Designing a nanobody against ribosomal protein eL38

The target is eL38, a small protein of the large ribosomal subunit. The site is a lysine-rich surface of strands and neighboring loops. All structures and binding effects described here are computed predictions, not measurements.

Target: MFQPRSPRLVAMPRKIEEIKDFLLTARRKDAKSVKIKKNKDNVKFKVRCSRYLYTLVITDKEKAEKLKQSLPPGLAVKELK

Starting nanobody: QVQLVESGGGLVQAGASLRLSCAASGSAAGSDDNEVGWYRQAPGKQRELVAAIESDDIDKNYADSVKGRFTISRDRAKNMVYLQMNSLKPEDTAVYYCNFEYVSGSSAEDSWGQGTQVTVSS

This is the structural model for those sequences.
């Protein structure tokens, strides 16, 4: 029996669609780090929480740079090559 | 898109070792920005991260409960992902899933395997 994916079934990584939702996730008490990957046509942000990874993909590089600067100051941030 | 097939699960005694394998195939299996990992789900619990390799093939993440016992590795040339599980405990009993995350346009996409059962008896 095939089961469709759903948010309550804890599928990791989890896709986030909006910048504001990513920021809310990055401000959680259990957020541990953010990893950023710049690709030719987009920028990927990934926040690690205690049990879940959450991913946002942004195609607008100015918005991506603005998001990077808006991350909580105490959160570890690593840019991947 | 990516298709994933896990293998290597089974029933073992506490303290034993198992090695899980995941074969990836499909048009996005060779994408530049991809990440691979192993997740597990025990009965009545949520699926949780066990180990992952970041898209740079260098950074690895492990759940605290498996650090020092489990090792993730991958072979990009063969599109294979492995999980070496040593010093297995009854609490490691779960269905283990291979995950492949890749970026398609403006979106992160993921694929999951069917899962392989690991049962560790006391």
């Amino acid at each position: 029996m095939f089961q469709p994916r759903s948010p309550r079934l804890v599928a990791m990584p989890r896709k986030i669609e909006e910048i504001k939702d990513f920021l809310l996730t990055a401000r959680r008490k259990d957020a541990k780090s953010v990893k950023i990957k710049k690709n030719k046509d987009n920028v990927k942000f990934k926040v690690r929480c205690s049990r879940y990874l959450y991913t946002l993909v942004i195609t607008d590089k100015e918005k991506a740079e603005k998001l990077k600067q808006s991350l909580p100051p105490g959160l570890a941030v690593k840019e991947l090559k | 898109q990516v298709q994933l097939v896990e293998s290597g699960g089974g029933l073992v005694q506490a303290g034993a070792s198992l090695r899980l394998s995941c074969a990836a195939s499909g048009s996005a299996a060779g994408s530049d920005d991809n990440e691979v990992g192993w997740y597990r789900q025990a009965p009545g619990k949520q699926r949780e991260l066990v180990a992952a390799i970041e898209s740079d093939d260098i950074d690895k993440n492990y759940a605290d409960s498996v650090k020092g016992r489990f090792t993730i590795s991958r072979d990009r040339a063969k599109n294979m992902v492995y999980l070496q599980m040593n010093s297995l405990k009854p609490e490691d009993t779960a269905v283990y899933y291979c995950n492949f995350e890749y970026v398609s346009g403006s979106s992160a996409e993921d694929s999951w395997g069917q899962g392989t059962q690991v049962t560790v008896s006391s």

Numbering runs sequentially along each chain, not by an antibody scheme. Each variant is compared with the reference, the best design up to that point.

Binder D59, in CDR2, forms a salt bridge with target K78. True or false: D59F is predicted to outperform the reference.

Result: False, it is predicted to underperform, and no reliable binding arrangement emerges. Phenylalanine cannot pair with lysine's charge, which probably explains the loss.

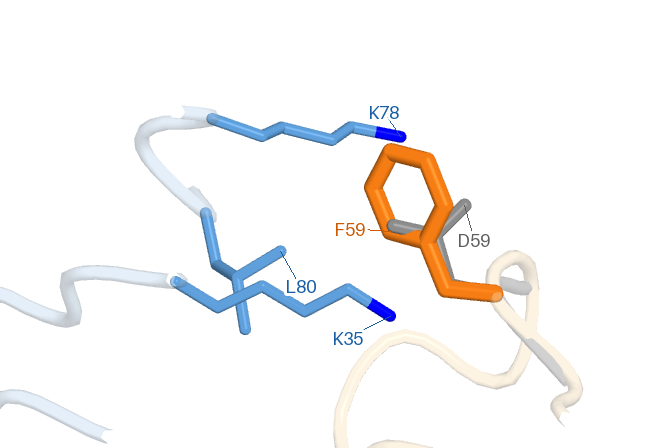
D59F laid onto the reference's pose near target K35, K78 and L80, with the old side chain gray, the new one orange and target residues blue. Only one of the repeated predictions is pictured each time, with dashes for its possible hydrogen bonds; the description keeps to bonds found in a majority of the models.

Binder N99, in CDR3, has no lasting target contact. Does N99R improve predicted binding?

Result: No, predicted binding declines, and the nanobody cannot be placed with confidence. A long, positive side chain may be unwelcome near this basic surface.

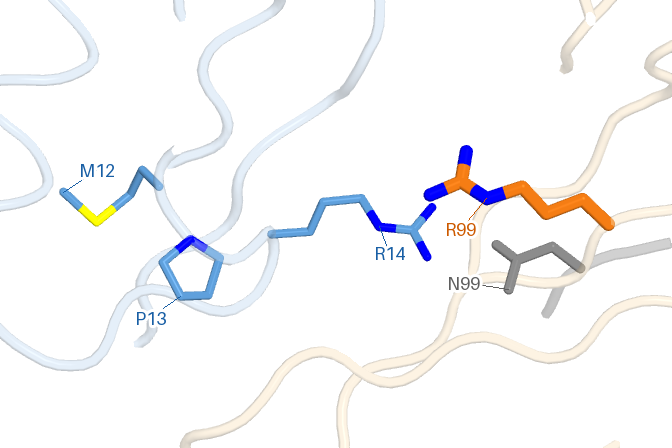
N99R with target M12, P13 and R14.

Binder D56, in CDR2, just grazes target L80. True or false: D56L weakens predicted binding.

Result: True, it is predicted to weaken, leaving the pose uncertain. The aspartate's charge may help attract the target even without a salt bridge.

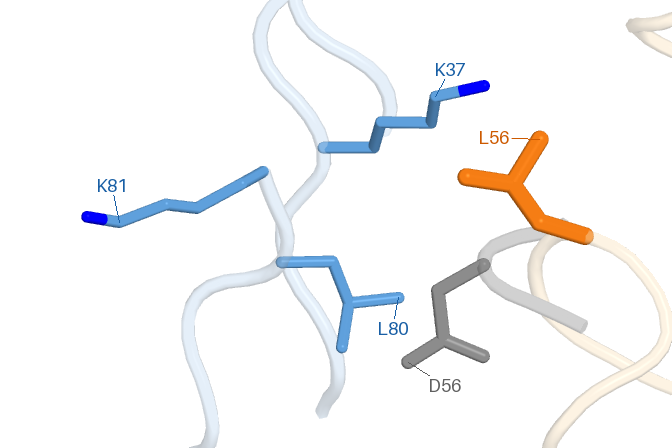
D56L with target K37, L80 and K81.

Binder D110, in CDR3, makes no consistent target contact. True or false: D110W is expected to outperform the reference.

Result: True, it is expected to do better, and becomes the reference. W110 lies against target P13, R14, K15 and T55, and the pose shifts. Framework Y39 and R47 reach target P13 and M12 respectively, and binder D33 gains a backbone hydrogen bond with target K44. The added packing apparently outweighs lost salt bridges from binder E35 to target K44 and binder E54 to target K46.

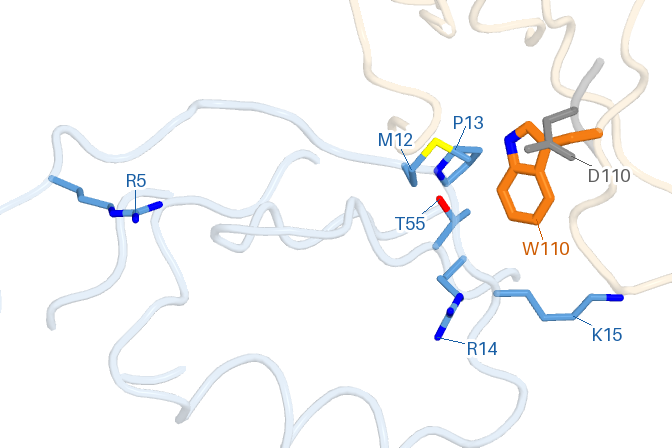
D110W with target M12, P13, R14, K15 and T55.

Binder A108, in CDR3, rests on target T55. Does A108I improve modelled binding?

Result: No, modelled binding declines. I108 reaches target K15, T55 and V57, but contacts from binder Y39, E54 and S107 disappear. Isoleucine may be too large to fit without disturbing the rest of the interface.

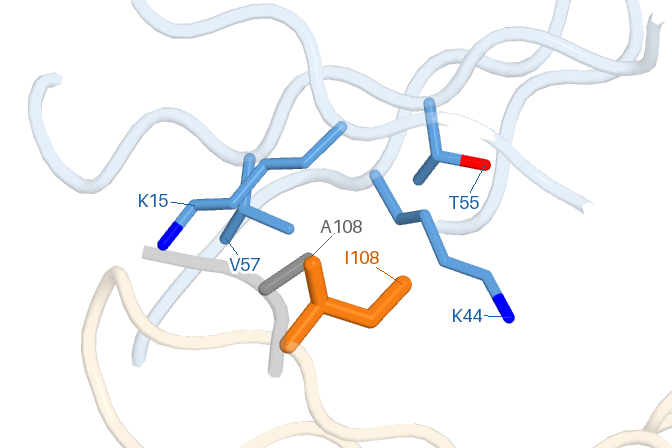
A108I with target K15, K44, T55 and V57.

Binder D33, in CDR1, touches target N39 and makes a backbone hydrogen bond with K44. True or false: D33Q weakens predicted binding.

Result: False, predicted binding strengthens, and Q33 is carried forward. It keeps both contacts and adds a hydrogen bond to target N42, plausibly because its amide reaches farther and can both donate and accept.

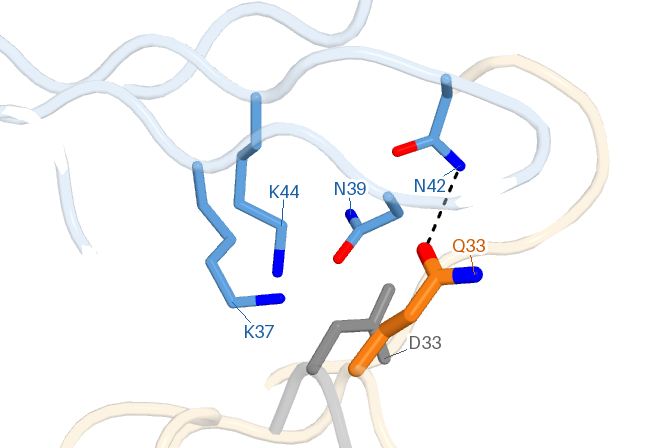
D33Q with target K37, N39, N42 and K44.

Binder Y102, in CDR3, has no regular contact with the target. True or false: Y102L is predicted to outperform the reference.

Result: True, it is predicted to do better and becomes the reference. L102 makes no lasting contact either. Binder E54 gains salt bridges with target K44 and K46, and binder D59 meets target K35, while binder N61 and A108 each lose a contact. The effect seems indirect, perhaps through loop shape.

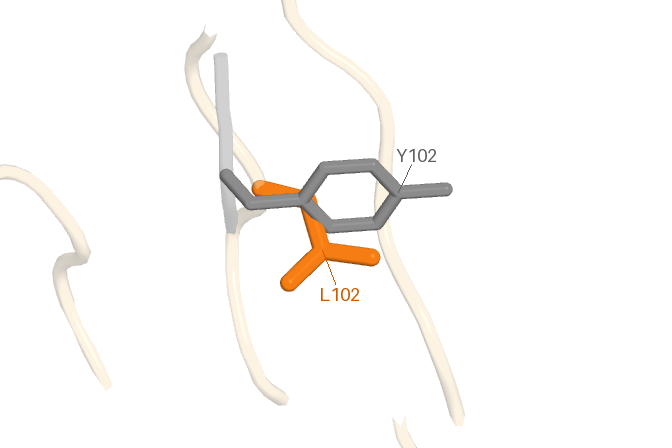
Y102L, with no target residue close enough to draw.

Binder Q33 touches target N39 and hydrogen-bonds with N42 and, through backbone, K44. Does Q33K improve predicted binding?

Result: No, predicted binding falls. The bond to N42 is lost, as binder E54 and D59 rearrange their contacts. Neither aspartate nor lysine makes that bond, suggesting that the neutral amide suits this spot.

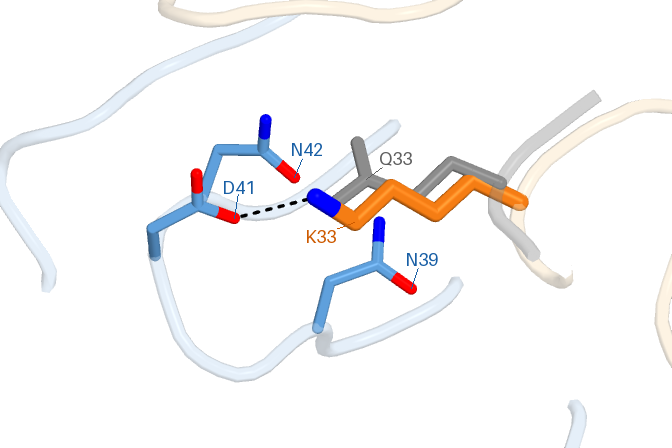
Q33K with target N39, D41 and N42.

Binder E54, in CDR2, pairs with target K44 and K46 and touches L80. True or false: E54D weakens modelled binding.

Result: True, modelled binding becomes far weaker. D54 keeps K44 and L80 but trades K46 for K35. The charge is unchanged, so the shorter reach is the likely problem.

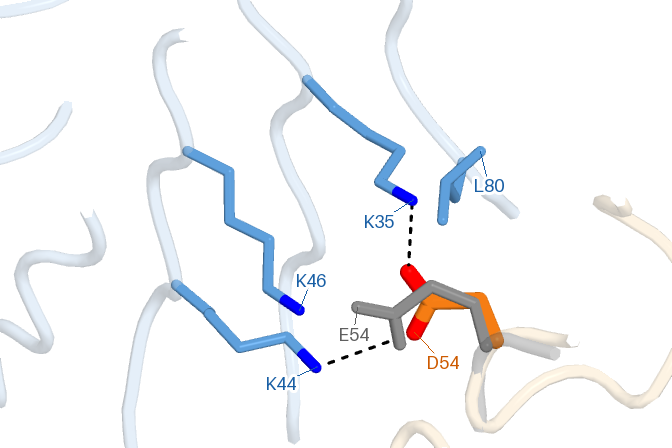
E54D with target K35, K44, K46 and L80.

Binder A108 now only brushes target K15, T55 and V57. True or false: A108V is expected to outperform the reference.

Result: True, it is expected to bind better and becomes the reference. V108 sits against all three. Valine seems to fill space that alanine leaves without the disruption seen with isoleucine, although isoleucine is tested on an earlier reference.

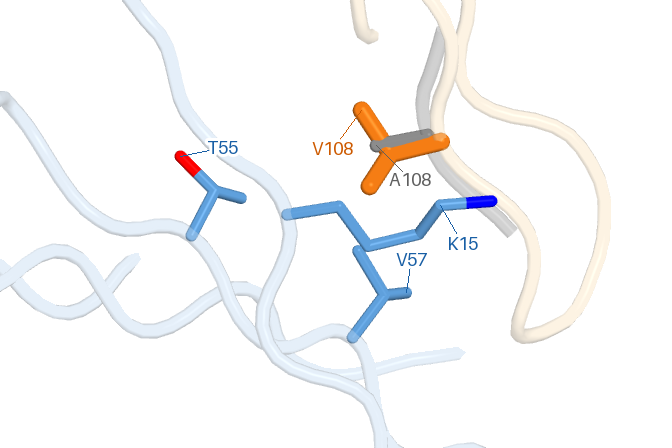
A108V with target K15, T55 and V57.

Binder S104, in CDR3, lacks a stable target contact. Does S104R improve predicted binding?

Result: No, predicted binding is on a par, so serine stays. Arginine also finds no partner and probably faces solvent.

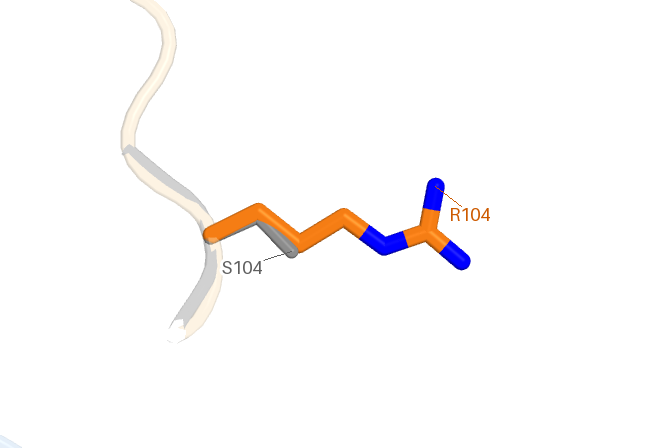
S104R, with no target residue close enough to draw.

Binder S107, in CDR3, skims target V57. True or false: S107R weakens predicted binding.

Result: False, predicted binding barely shifts, and the reference stands. R107 only skims V57 too, so its extra length seems to go unused.

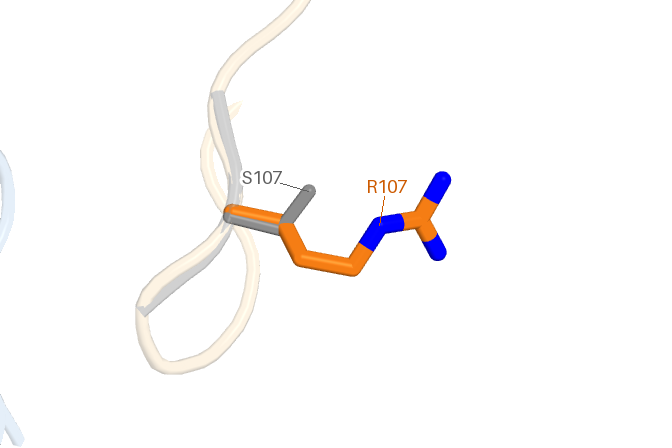
S107R, with no target residue near enough to show.

Binder S106, in CDR3, lightly touches target V57 and T59. True or false: S106R is predicted to outperform the reference.

Result: False, the two are predicted to tie, and serine stays. R106 leans on T59, but that contact apparently adds little.

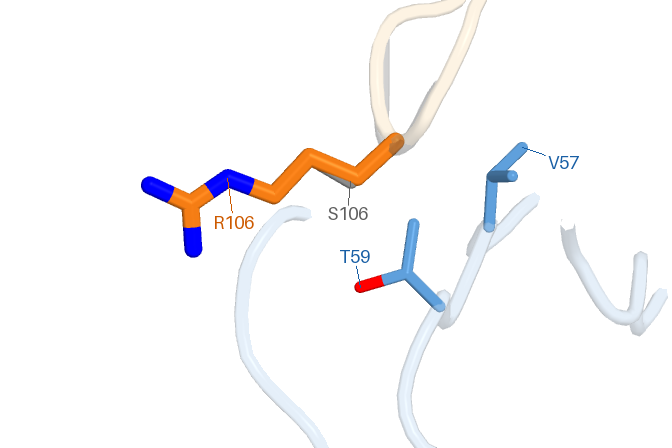
S106R with target V57 and T59.

Binder G105, in CDR3, makes a backbone hydrogen bond with target N42. Does G105M improve modelled binding?

Result: No, modelled binding declines sharply, with no dependable pose. The loop may need glycine's small size or backbone freedom.

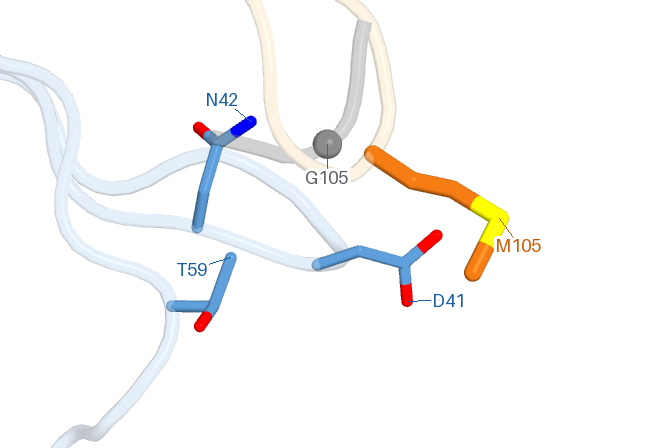
G105M with target D41, N42 and T59.

Binder W110 covers target P13, R14, K15 and T55. True or false: W110F weakens predicted binding.

Result: False, predicted binding hardly changes, and tryptophan stays. F110 loses T55 but keeps the other three, suggesting that an aromatic ring against that stretch is what counts.

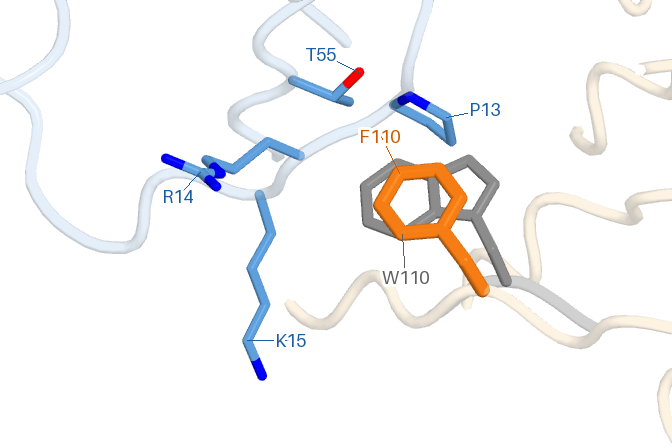
W110F with target P13, R14, K15 and T55.

Binder E101, in CDR3, lies against target K44 and forms salt bridges with K44 and K46. True or false: E101F is expected to outperform the reference.

Result: False, it is expected to do far worse. F101 settles on target T55 and the pose shifts, taking binder V108 and W110 off that residue. New contacts elsewhere apparently cannot make up for losing the central charge pairing.

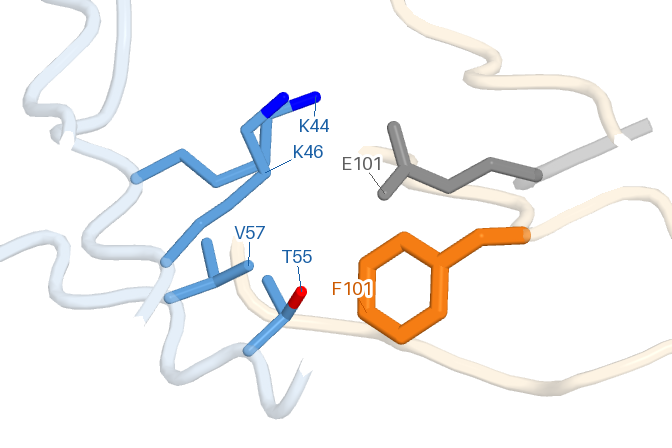
E101F with target K44, K46, T55 and V57.

Binder V103, in CDR3, rests against target V57. Does V103L improve predicted binding?

Result: No, predicted binding declines. L103 keeps V57 and adds K44, but binder Q33 loses a hydrogen bond to target D41. The larger side chain may crowd this polar region.

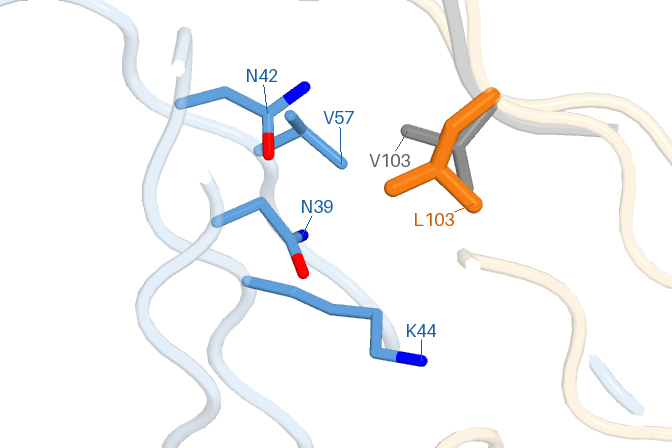
V103L with target N39, N42, K44 and V57.

Binder G105 still holds target N42 through a backbone hydrogen bond. True or false: G105T weakens predicted binding.

Result: True, predicted binding becomes far weaker. T105 keeps that bond and touches target D41, but the pose shifts. Despite some new contacts, binder Q33 loses its bonds to target D41 and N42, and binder E54 its salt bridge with target K44. As with methionine, a side chain here seems hard to accommodate.

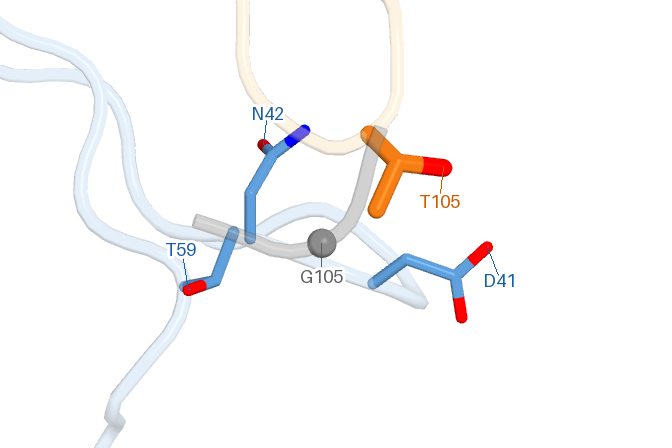
G105T with target D41, N42 and T59.

The best design carries D33Q, Y102L, A108V and D110W. It is predicted to bind far better than the starting nanobody, with a confidently modelled interface.

Final nanobody: QVQLVESGGGLVQAGASLRLSCAASGSAAGSDQNEVGWYRQAPGKQRELVAAIESDDIDKNYADSVKGRFTISRDRAKNMVYLQMNSLKPEDTAVYYCNFELVSGSSVEWSWGQGTQVTVSS

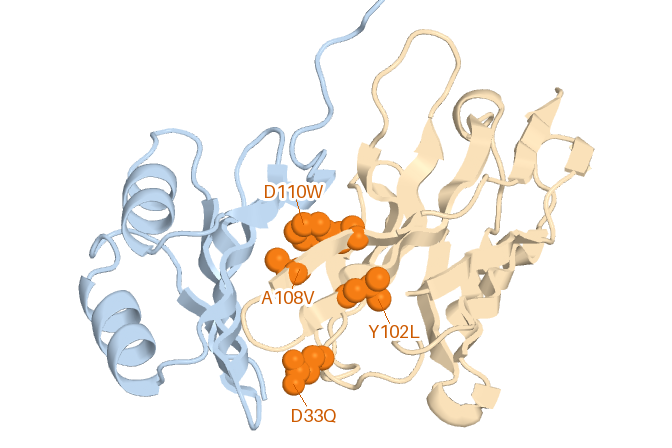
The final complex, with the target pale blue, the binder pale orange and side chains that differ from the start as orange spheres.

The predictions favor acidic side chains that reach the target's lysines: binder E54 and E101 for K44 and K46, and binder D59 for K35 and K78. They favor glutamine at binder position 33 for target N39, D41 and N42, with glycine at 105 alongside. Valines at binder 103 and 108 suit target V57, and an aromatic ring at 110 suits target P13 through K15. Framework Y39, R47 and W112 add packing around target M12 and P13, while leucine at binder 102 appears to help indirectly.

The predictions disfavor hydrophobic replacements for binder D56, D59 or E101, shortening E54, positive charge at 33 or 99, side chains larger than valine at 103 or 108, and replacing G105. Arginine at 104, 106 or 107 is tolerated but brings no predicted gain.